The target is a BglII/BstYI family type II restriction endonuclease from an unclassified Rickettsia.

Target sequence: MLYSPKELNNAFAQQFNLRGFHEIIDKYDIVIPNHDKVISNSYKQIDFVKDRVLIEVQFGKYAFMFYDLAKFQYFFNEGKADVGIEIVPCHNLQQQMSTGVSYGEQLVYDIERLKRHFPAVPVYVILIDIGE

Starting minibinder sequence: KKYLRLRVYFRGRNGRISYLVEVDFPFDNKSLSKVFDFLIARAKRDARNDDNDDDDDDDEEFDRRFREELRRELEQ

The predicted pose of the binder on its target:
Amino acid sequence: MLYSPKELNNAFAQQFNLRGFHEIIDKYDIVIPNHDKVISNSYKQIDFVKDRVLIEVQFGKYAFMFYDLAKFQYFFNEGKADVGIEIVPCHNLQQQMSTGVSYGEQLVYDIERLKRHFPAVPVYVILIDIGE
Amino acid sequence: KKYLRLRVYFRGRNGRISYLVEVDFPFDNKSLSKVFDFLIARAKRDARNDDNDDDDDDDEEFDRRFREELRRELEQ
Repeated sequence: MLYSPKELNNAFAQQFNLRGFHEIIDKYDIVIPNHDKVISNSYKQIDFVKDRVLIEVQFGKYAFMFYDLAKFQYFFNEGKADVGIEIVPCHNLQQQMSTGVSYGEQLVYDIERLKRHFPAVPVYVILIDIGE
Repeated sequence: KKYLRLRVYFRGRNGRISYLVEVDFPFDNKSLSKVFDFLIARAKRDARNDDNDDDDDDDEEFDRRFREELRRELEQ
């Protein structure tokens, strides 16, 4: 039986919306050392923030799971958050989902190997399974 | 009779990964509400209490209390 990421996303989003979580967007211009152009209209966005808690529900590619952690770090460094919650499918659930979904066991394994270097912000990683 | 299973890991700024709990609950709004209320409240508290010190004794008690409190919440 296949579960749609959309159905799970909607169920979780409803819970966060009911609690007053809202989108956060940080817009910025890119200026880097020894570069003579300013790159405008850049941004970082997280779907759910409230009371300095960031939440992402990620049923996409593995690279997006890591980017979520980088965004948590970014907003922590900007003084806008204290902790991130990353909600991802477990391996068993991923195998019952559409193409392009990754799994959270790989994320847990990888961040353990990164030690205290990344992420350097407190993070919950929540692996989801569903059954009958 | 669908259920959700959560395996919850916490990683503090010191890089320590804690496996806090595995919990099953019905896939319904009441159970989701209880679980997310608990997780969000604990995330706020844990962020305020997190530091880079490597005191393993406090970490073990923290993990045990987290598990006990979540199970208690779900039983109500």

All structures and changes in binding described here are computed predictions, not laboratory measurements.

## Candidate 1: Gly12Lys + Ser18Val

The Gly12Lys + Ser18Val variant is predicted to improve binding relative to the starting sequence. Gly12, in the binder's first strand, only grazes target Pro122, and neither Lys12 nor second-strand Val18 makes a lasting target contact. Elsewhere, binder Arg42 gains contact with target Tyr124, while binder Arg7 loses a salt bridge to target Glu105.

Both new residues favor strands more than those they replace, so they may stabilize the binder's sheet, although neither can be credited alone. This variant becomes the parent sequence, on which further mutations are made.

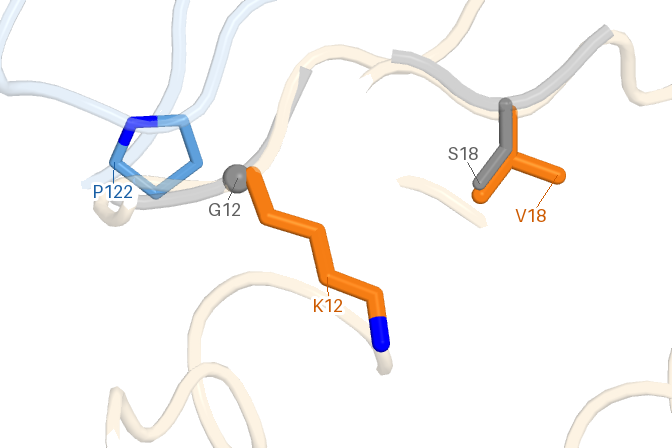
Gly12Lys + Ser18Val near target Pro122, with old side chains gray, new ones orange and the target blue. Only one of the repeated predictions is pictured each time, with dashes for its possible hydrogen bonds; the discussion ignores those that don't recur across predictions.

## Candidate 2: Tyr3Gln + Asp50Asn

With Tyr3Gln + Asp50Asn in place, the binder is expected to roughly match the parent sequence. In the first strand, Gln3 keeps the backbone hydrogen bonds to target Tyr3 and Gly131, which need no aromatic ring. Loop residue Asn50 has less contact with target Pro122 than the aspartate does. Neither mutation is kept.

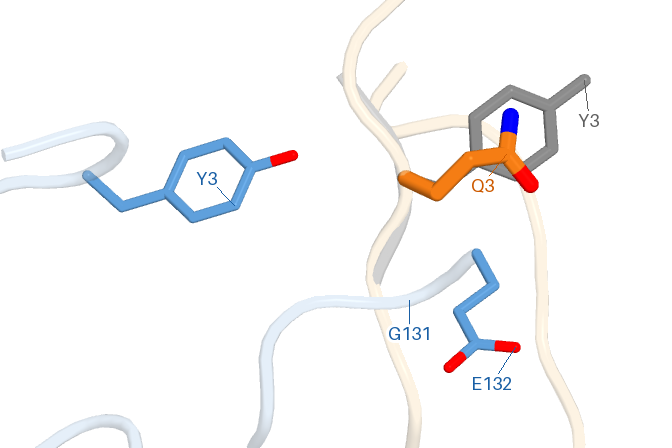
Tyr3Gln beside target Tyr3, Gly131 and Glu132.

## Candidate 3: Arg42Lys

The predicted effect of Arg42Lys is to strengthen binding. At this position in the binder's first helix, both residues lie against target Tyr124 and hydrogen-bond to it through their backbone. Lysine keeps the positive charge in a smaller group, but the unchanged contacts do not explain the gain. The mutation joins the parent sequence.

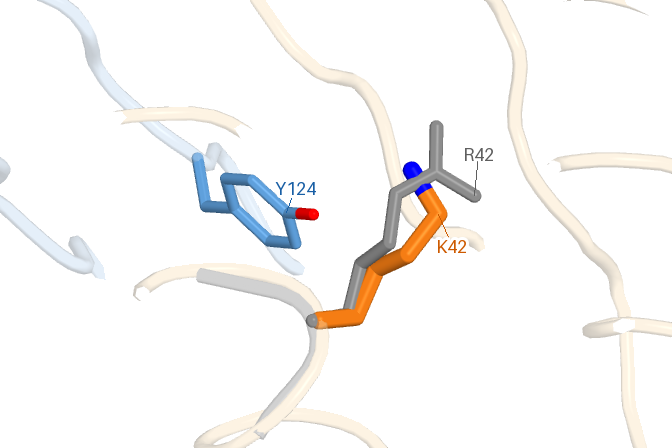
Arg42Lys beside target Tyr124.

## Candidate 4: Ile17Lys + Phe36Leu

The mutant Ile17Lys + Phe36Leu is predicted to be strongly affinity-reducing. Ile17, in the second strand, rests on target Ile111 and Glu112, whereas lysine finds no stable partner despite the nearby acid. In the first helix, Leu36 retains the phenylalanine's contacts with target Phe12, Gln15 and Phe16 but misses Ile87. Both mutations remove nonpolar contact, so this pair alone cannot show which matters more. It is discarded.

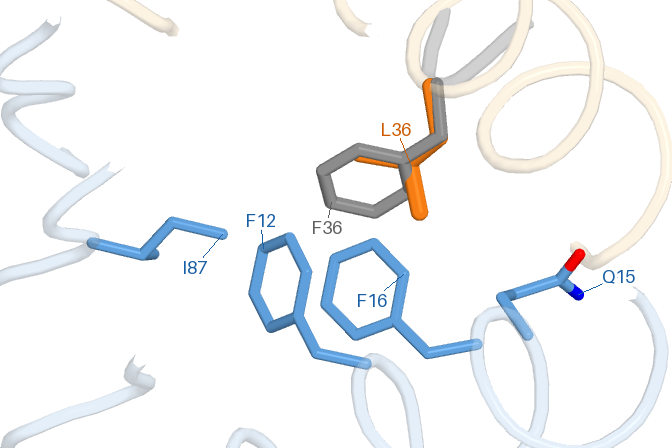
Phe36Leu among target Phe12, Gln15, Phe16 and Ile87.

## Candidate 5: Tyr9Arg

Relative to the parent sequence, the Tyr9Arg variant greatly reduces computed binding. Tyr9, in the first strand, covers target Val108 and Leu127 while its backbone pairs with target Val125. Arginine preserves the pairing and the Val108 contact but loses Leu127. A flexible, charged side chain is probably a poor substitute for a ring on this hydrophobic patch, and Tyr9 stays.

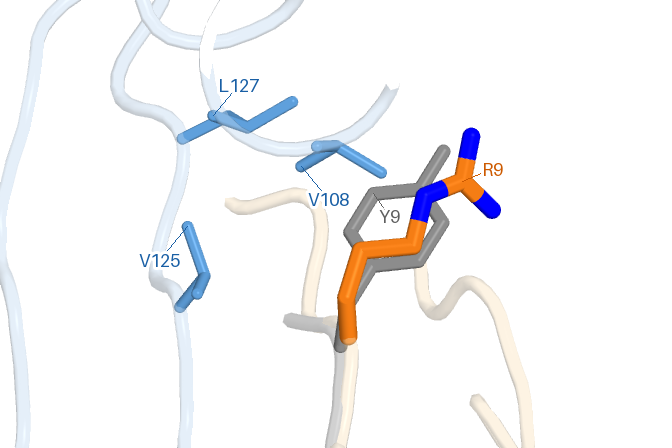
Tyr9Arg with target Val108, Val125 and Leu127.

## Candidate 6: Asn14Tyr + Asn29Phe

Carrying Asn14Tyr + Asn29Phe, the binder is predicted to fall far short of the parent sequence. Both asparagines merely brush the target. Loop residue Tyr14 now meets target Arg116 and Ala120, and first-helix Phe29 meets target Ala11 and Gln15. However, binder Phe27 loses target Ala11, and binder Lys2 loses its salt bridge to target Glu7. The added rings may displace existing interactions, and the pair is dropped.

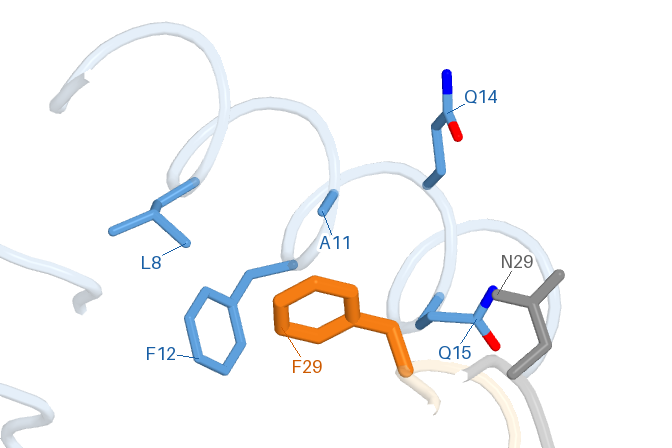
Asn29Phe near target Leu8, Ala11, Phe12, Gln14 and Gln15.

## Candidate 7: Lys1Arg + Ser33Gly

Lys1Arg + Ser33Gly leaves modelled binding about as it is. Neither residue at the binder's N-terminus holds a target contact. In the first helix, Gly33 keeps a backbone hydrogen bond to target Arg19 but gives up the serine's side-chain bond to it and a backbone bond to target Gln15. New bonds from binder Asn29 to that glutamine may compensate. The parent sequence stands.

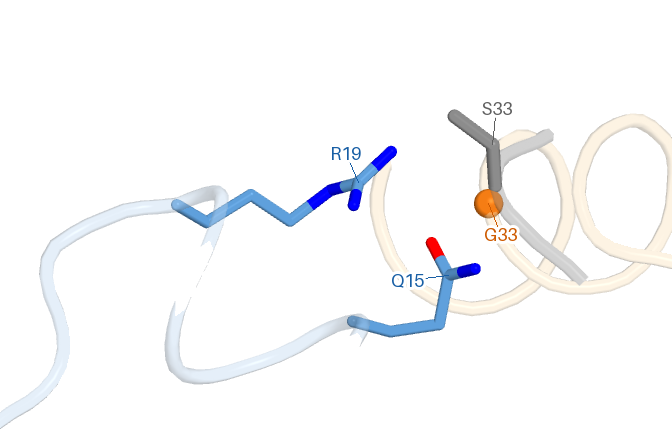
Ser33Gly beside target Gln15 and Arg19.

## Candidate 8: Tyr9Arg + Asp46His

Prediction classes Tyr9Arg + Asp46His as sharply affinity-reducing. Arg9 keeps its backbone bond to target Val125 but here contacts neither Val108 nor Leu127. His46, in the first helix, touches and hydrogen-bonds to target Tyr124 just as the aspartate does. Tyr9Arg alone causes a large predicted loss, so little can be concluded about Asp46His. Both are set aside.

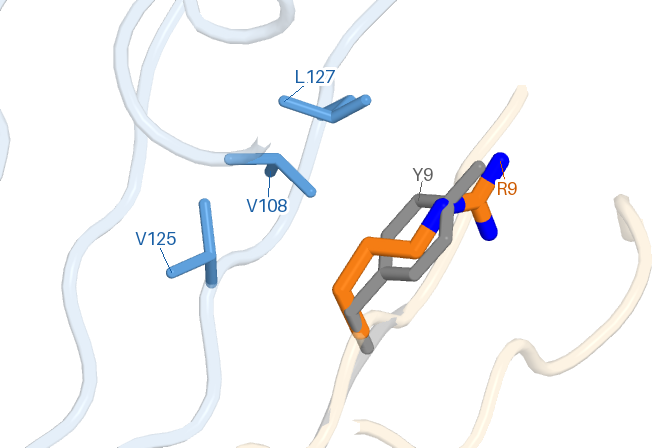
Tyr9Arg near target Val108, Val125 and Leu127.

## Candidate 9: Tyr3Gln + Leu39Tyr

The Tyr3Gln + Leu39Tyr variant is expected to reduce binding greatly relative to the parent sequence. Gln3 again preserves the tyrosine's contacts. First-helix Leu39 skims target Tyr124 and Ile126, and Tyr39 is similarly peripheral to target Ile85 and Tyr124.

Since Tyr3Gln is tolerated in candidate 2, suspicion falls on Leu39Tyr. Its sparse target contacts explain little, though the larger ring might disturb the binder's own packing. Neither mutation is retained.

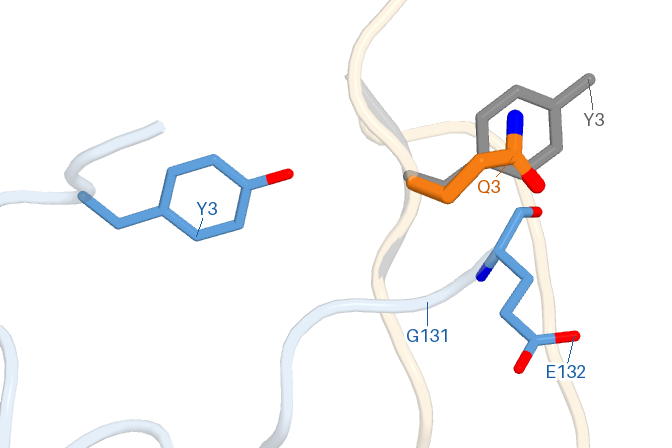
Tyr3Gln with target Tyr3, Gly131 and Glu132.

## Candidate 10: Ala47Tyr

With Ala47Tyr in place, the binder is predicted to underperform the parent sequence by a wide margin. Ala47, late in the first helix, sits against target Asp82 and Val83. Tyrosine keeps both contacts and adds a hydrogen bond to Asp82, so lost contacts are not the explanation. The site may lack room for a ring, and alanine remains.

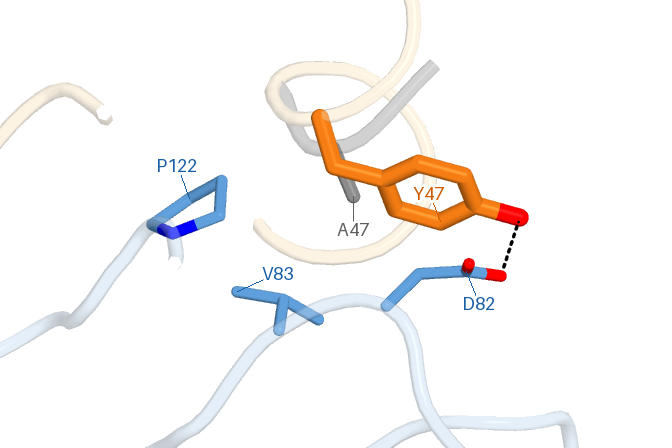
Ala47Tyr near target Asp82, Val83 and Pro122.

## Candidate 11: Tyr9Met + Phe10Met

The computed effect of Tyr9Met + Phe10Met is to weaken binding severely. In the first strand, Met9 still reaches target Val108 and Leu127, while Met10 keeps target Tyr124 but loses Pro122. Flexible nonpolar chains apparently cannot replace the flat rings at one or both positions. The pair is rejected.

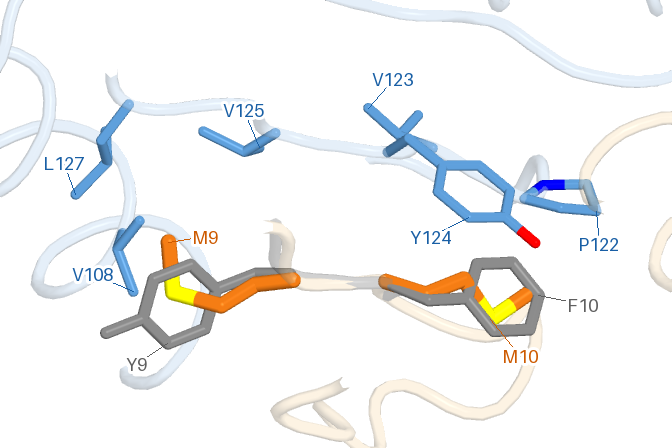
Tyr9Met + Phe10Met with target Val108, Pro122, Val123, Tyr124, Val125 and Leu127.

## Candidate 12: Phe36Trp

The mutant Phe36Trp is predicted to be affinity-neutral. Tryptophan keeps this helix position's contacts with target Phe12, Gln15, Phe16 and Ile87, and extends to Ile126. This largely hydrophobic site seems to accommodate a bigger ring without rewarding it, and the parent sequence keeps Phe36.

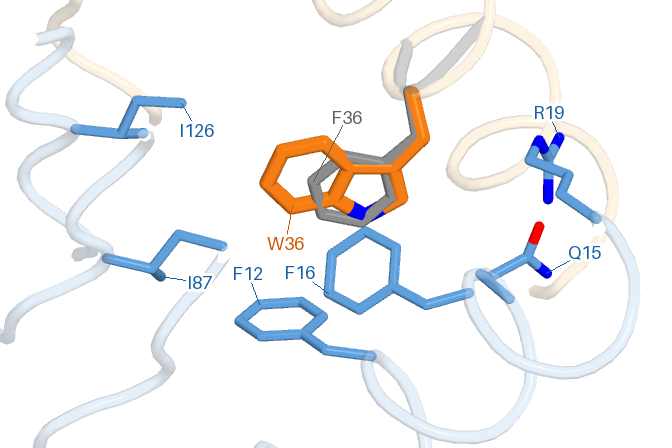
Phe36Trp among target Phe12, Gln15, Phe16, Arg19, Ile87 and Ile126.

## Candidate 13: Phe36Leu

The Phe36Leu variant does essentially nothing to predicted binding. Leucine again holds target Phe12, Gln15 and Phe16 while losing Ile87, so that last contact appears dispensable. The result points to Ile17Lys, alone or in combination, as the cause of the loss in candidate 4. The parent sequence is unchanged.

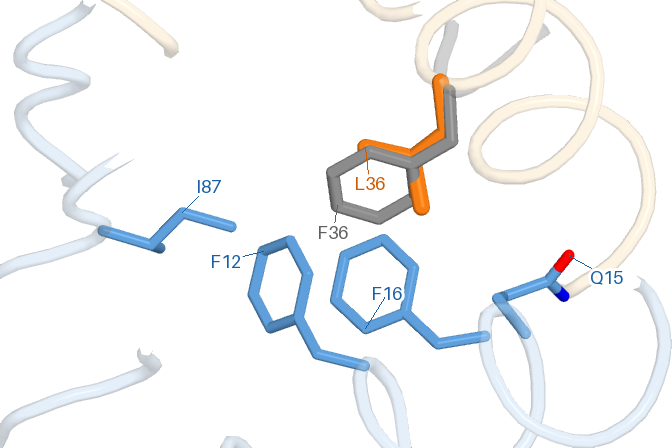
Phe36Leu with target Phe12, Gln15, Phe16 and Ile87.

## Candidate 14: Leu6Met + Tyr9His

With Leu6Met + Tyr9His, the binder is expected to underperform the parent sequence. Both first-strand positions keep their partners: target Ile126 and Ile128 for Met6, and target Val108, Val125 and Leu127 for His9. The smaller, more polar histidine may cover the hydrophobic patch less well than tyrosine, consistent with the other replacements there, but Leu6Met could also contribute. Neither is adopted.

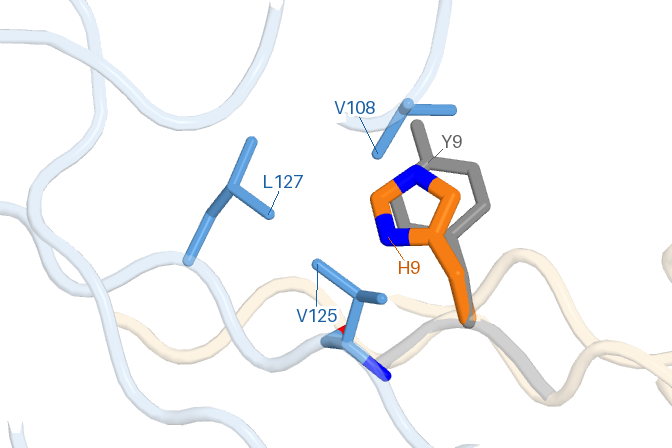
Tyr9His beside target Val108, Val125 and Leu127.

## Candidate 15: Lys1Arg

Lys1Arg is predicted to leave binding much as it is. It exchanges one positive side chain for another at the binder's N-terminus, where neither engages the target consistently. It is not carried forward.

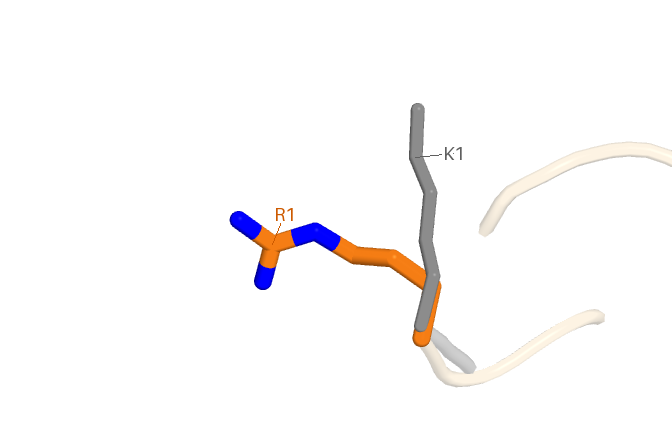
Lys1Arg, with no target residue close enough to draw.

## Candidate 16: Ser33Gly

Prediction classes Ser33Gly as affinity-neutral. As in candidate 7, this helix position loses its side-chain hydrogen bond to target Arg19 and its backbone bond to target Gln15, which binder Asn29 now engages. The serine hydroxyl seems unnecessary, but removing it brings no gain, and Ser33 stays.

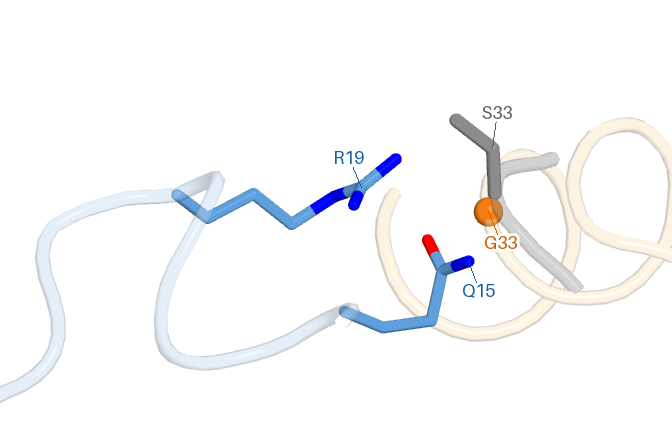
Ser33Gly with target Gln15 and Arg19.

## What the target favors

The best design is candidate 3, which carries Gly12Lys + Ser18Val + Arg42Lys. Its interface is confidently modelled, and it is predicted to bind better than the starting design.

Final sequence: KKYLRLRVYFRKRNGRIVYLVEVDFPFDNKSLSKVFDFLIAKAKRDARNDDNDDDDDDDEEFDRRFREELRRELEQ

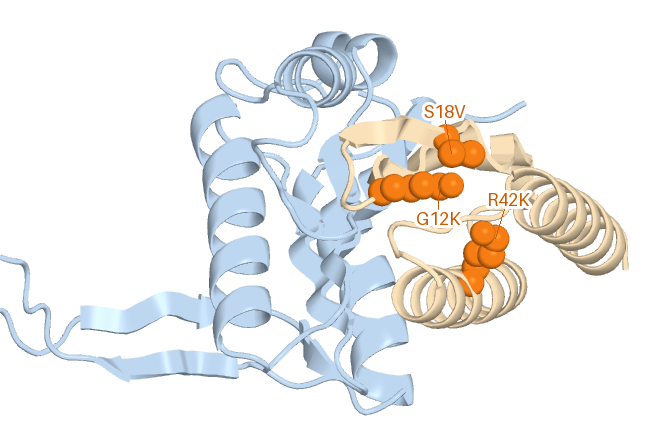
The final complex, with the target pale blue, the binder pale orange and the side chains that differ from the start as orange spheres.

The predictions favor a binder strand whose positions 3, 5, 7, 9 and 11 pair with the target backbone from Gly131 to Val123. Along it, binder Leu4 and Leu6 supply nonpolar contact, and Arg11 hydrogen-bonds to the backbone of target Ile111, Lys115, Phe118 and Pro119. The clearest preference is for tyrosine at position 9, over target Val108 and Leu127. Paired mutations suggest, less firmly, keeping binder Phe10 aromatic and Ile17 hydrophobic.

On the binder's first helix, position 36 accepts leucine, phenylalanine or tryptophan against target Phe12 and Phe16. Binder Asp37 and Lys44 form salt bridges with target Arg19 and Asp51, respectively, although no candidate tests them. Lysine is favored over arginine at position 42, and Lys12 with Val18 helps without steady target contact.

The predictions disfavor arginine at binder position 9, tyrosine at 47 and probably at 39, and aromatic rings added together at 14 and 29. Against this target, extra contacts alone do not ensure better predicted binding.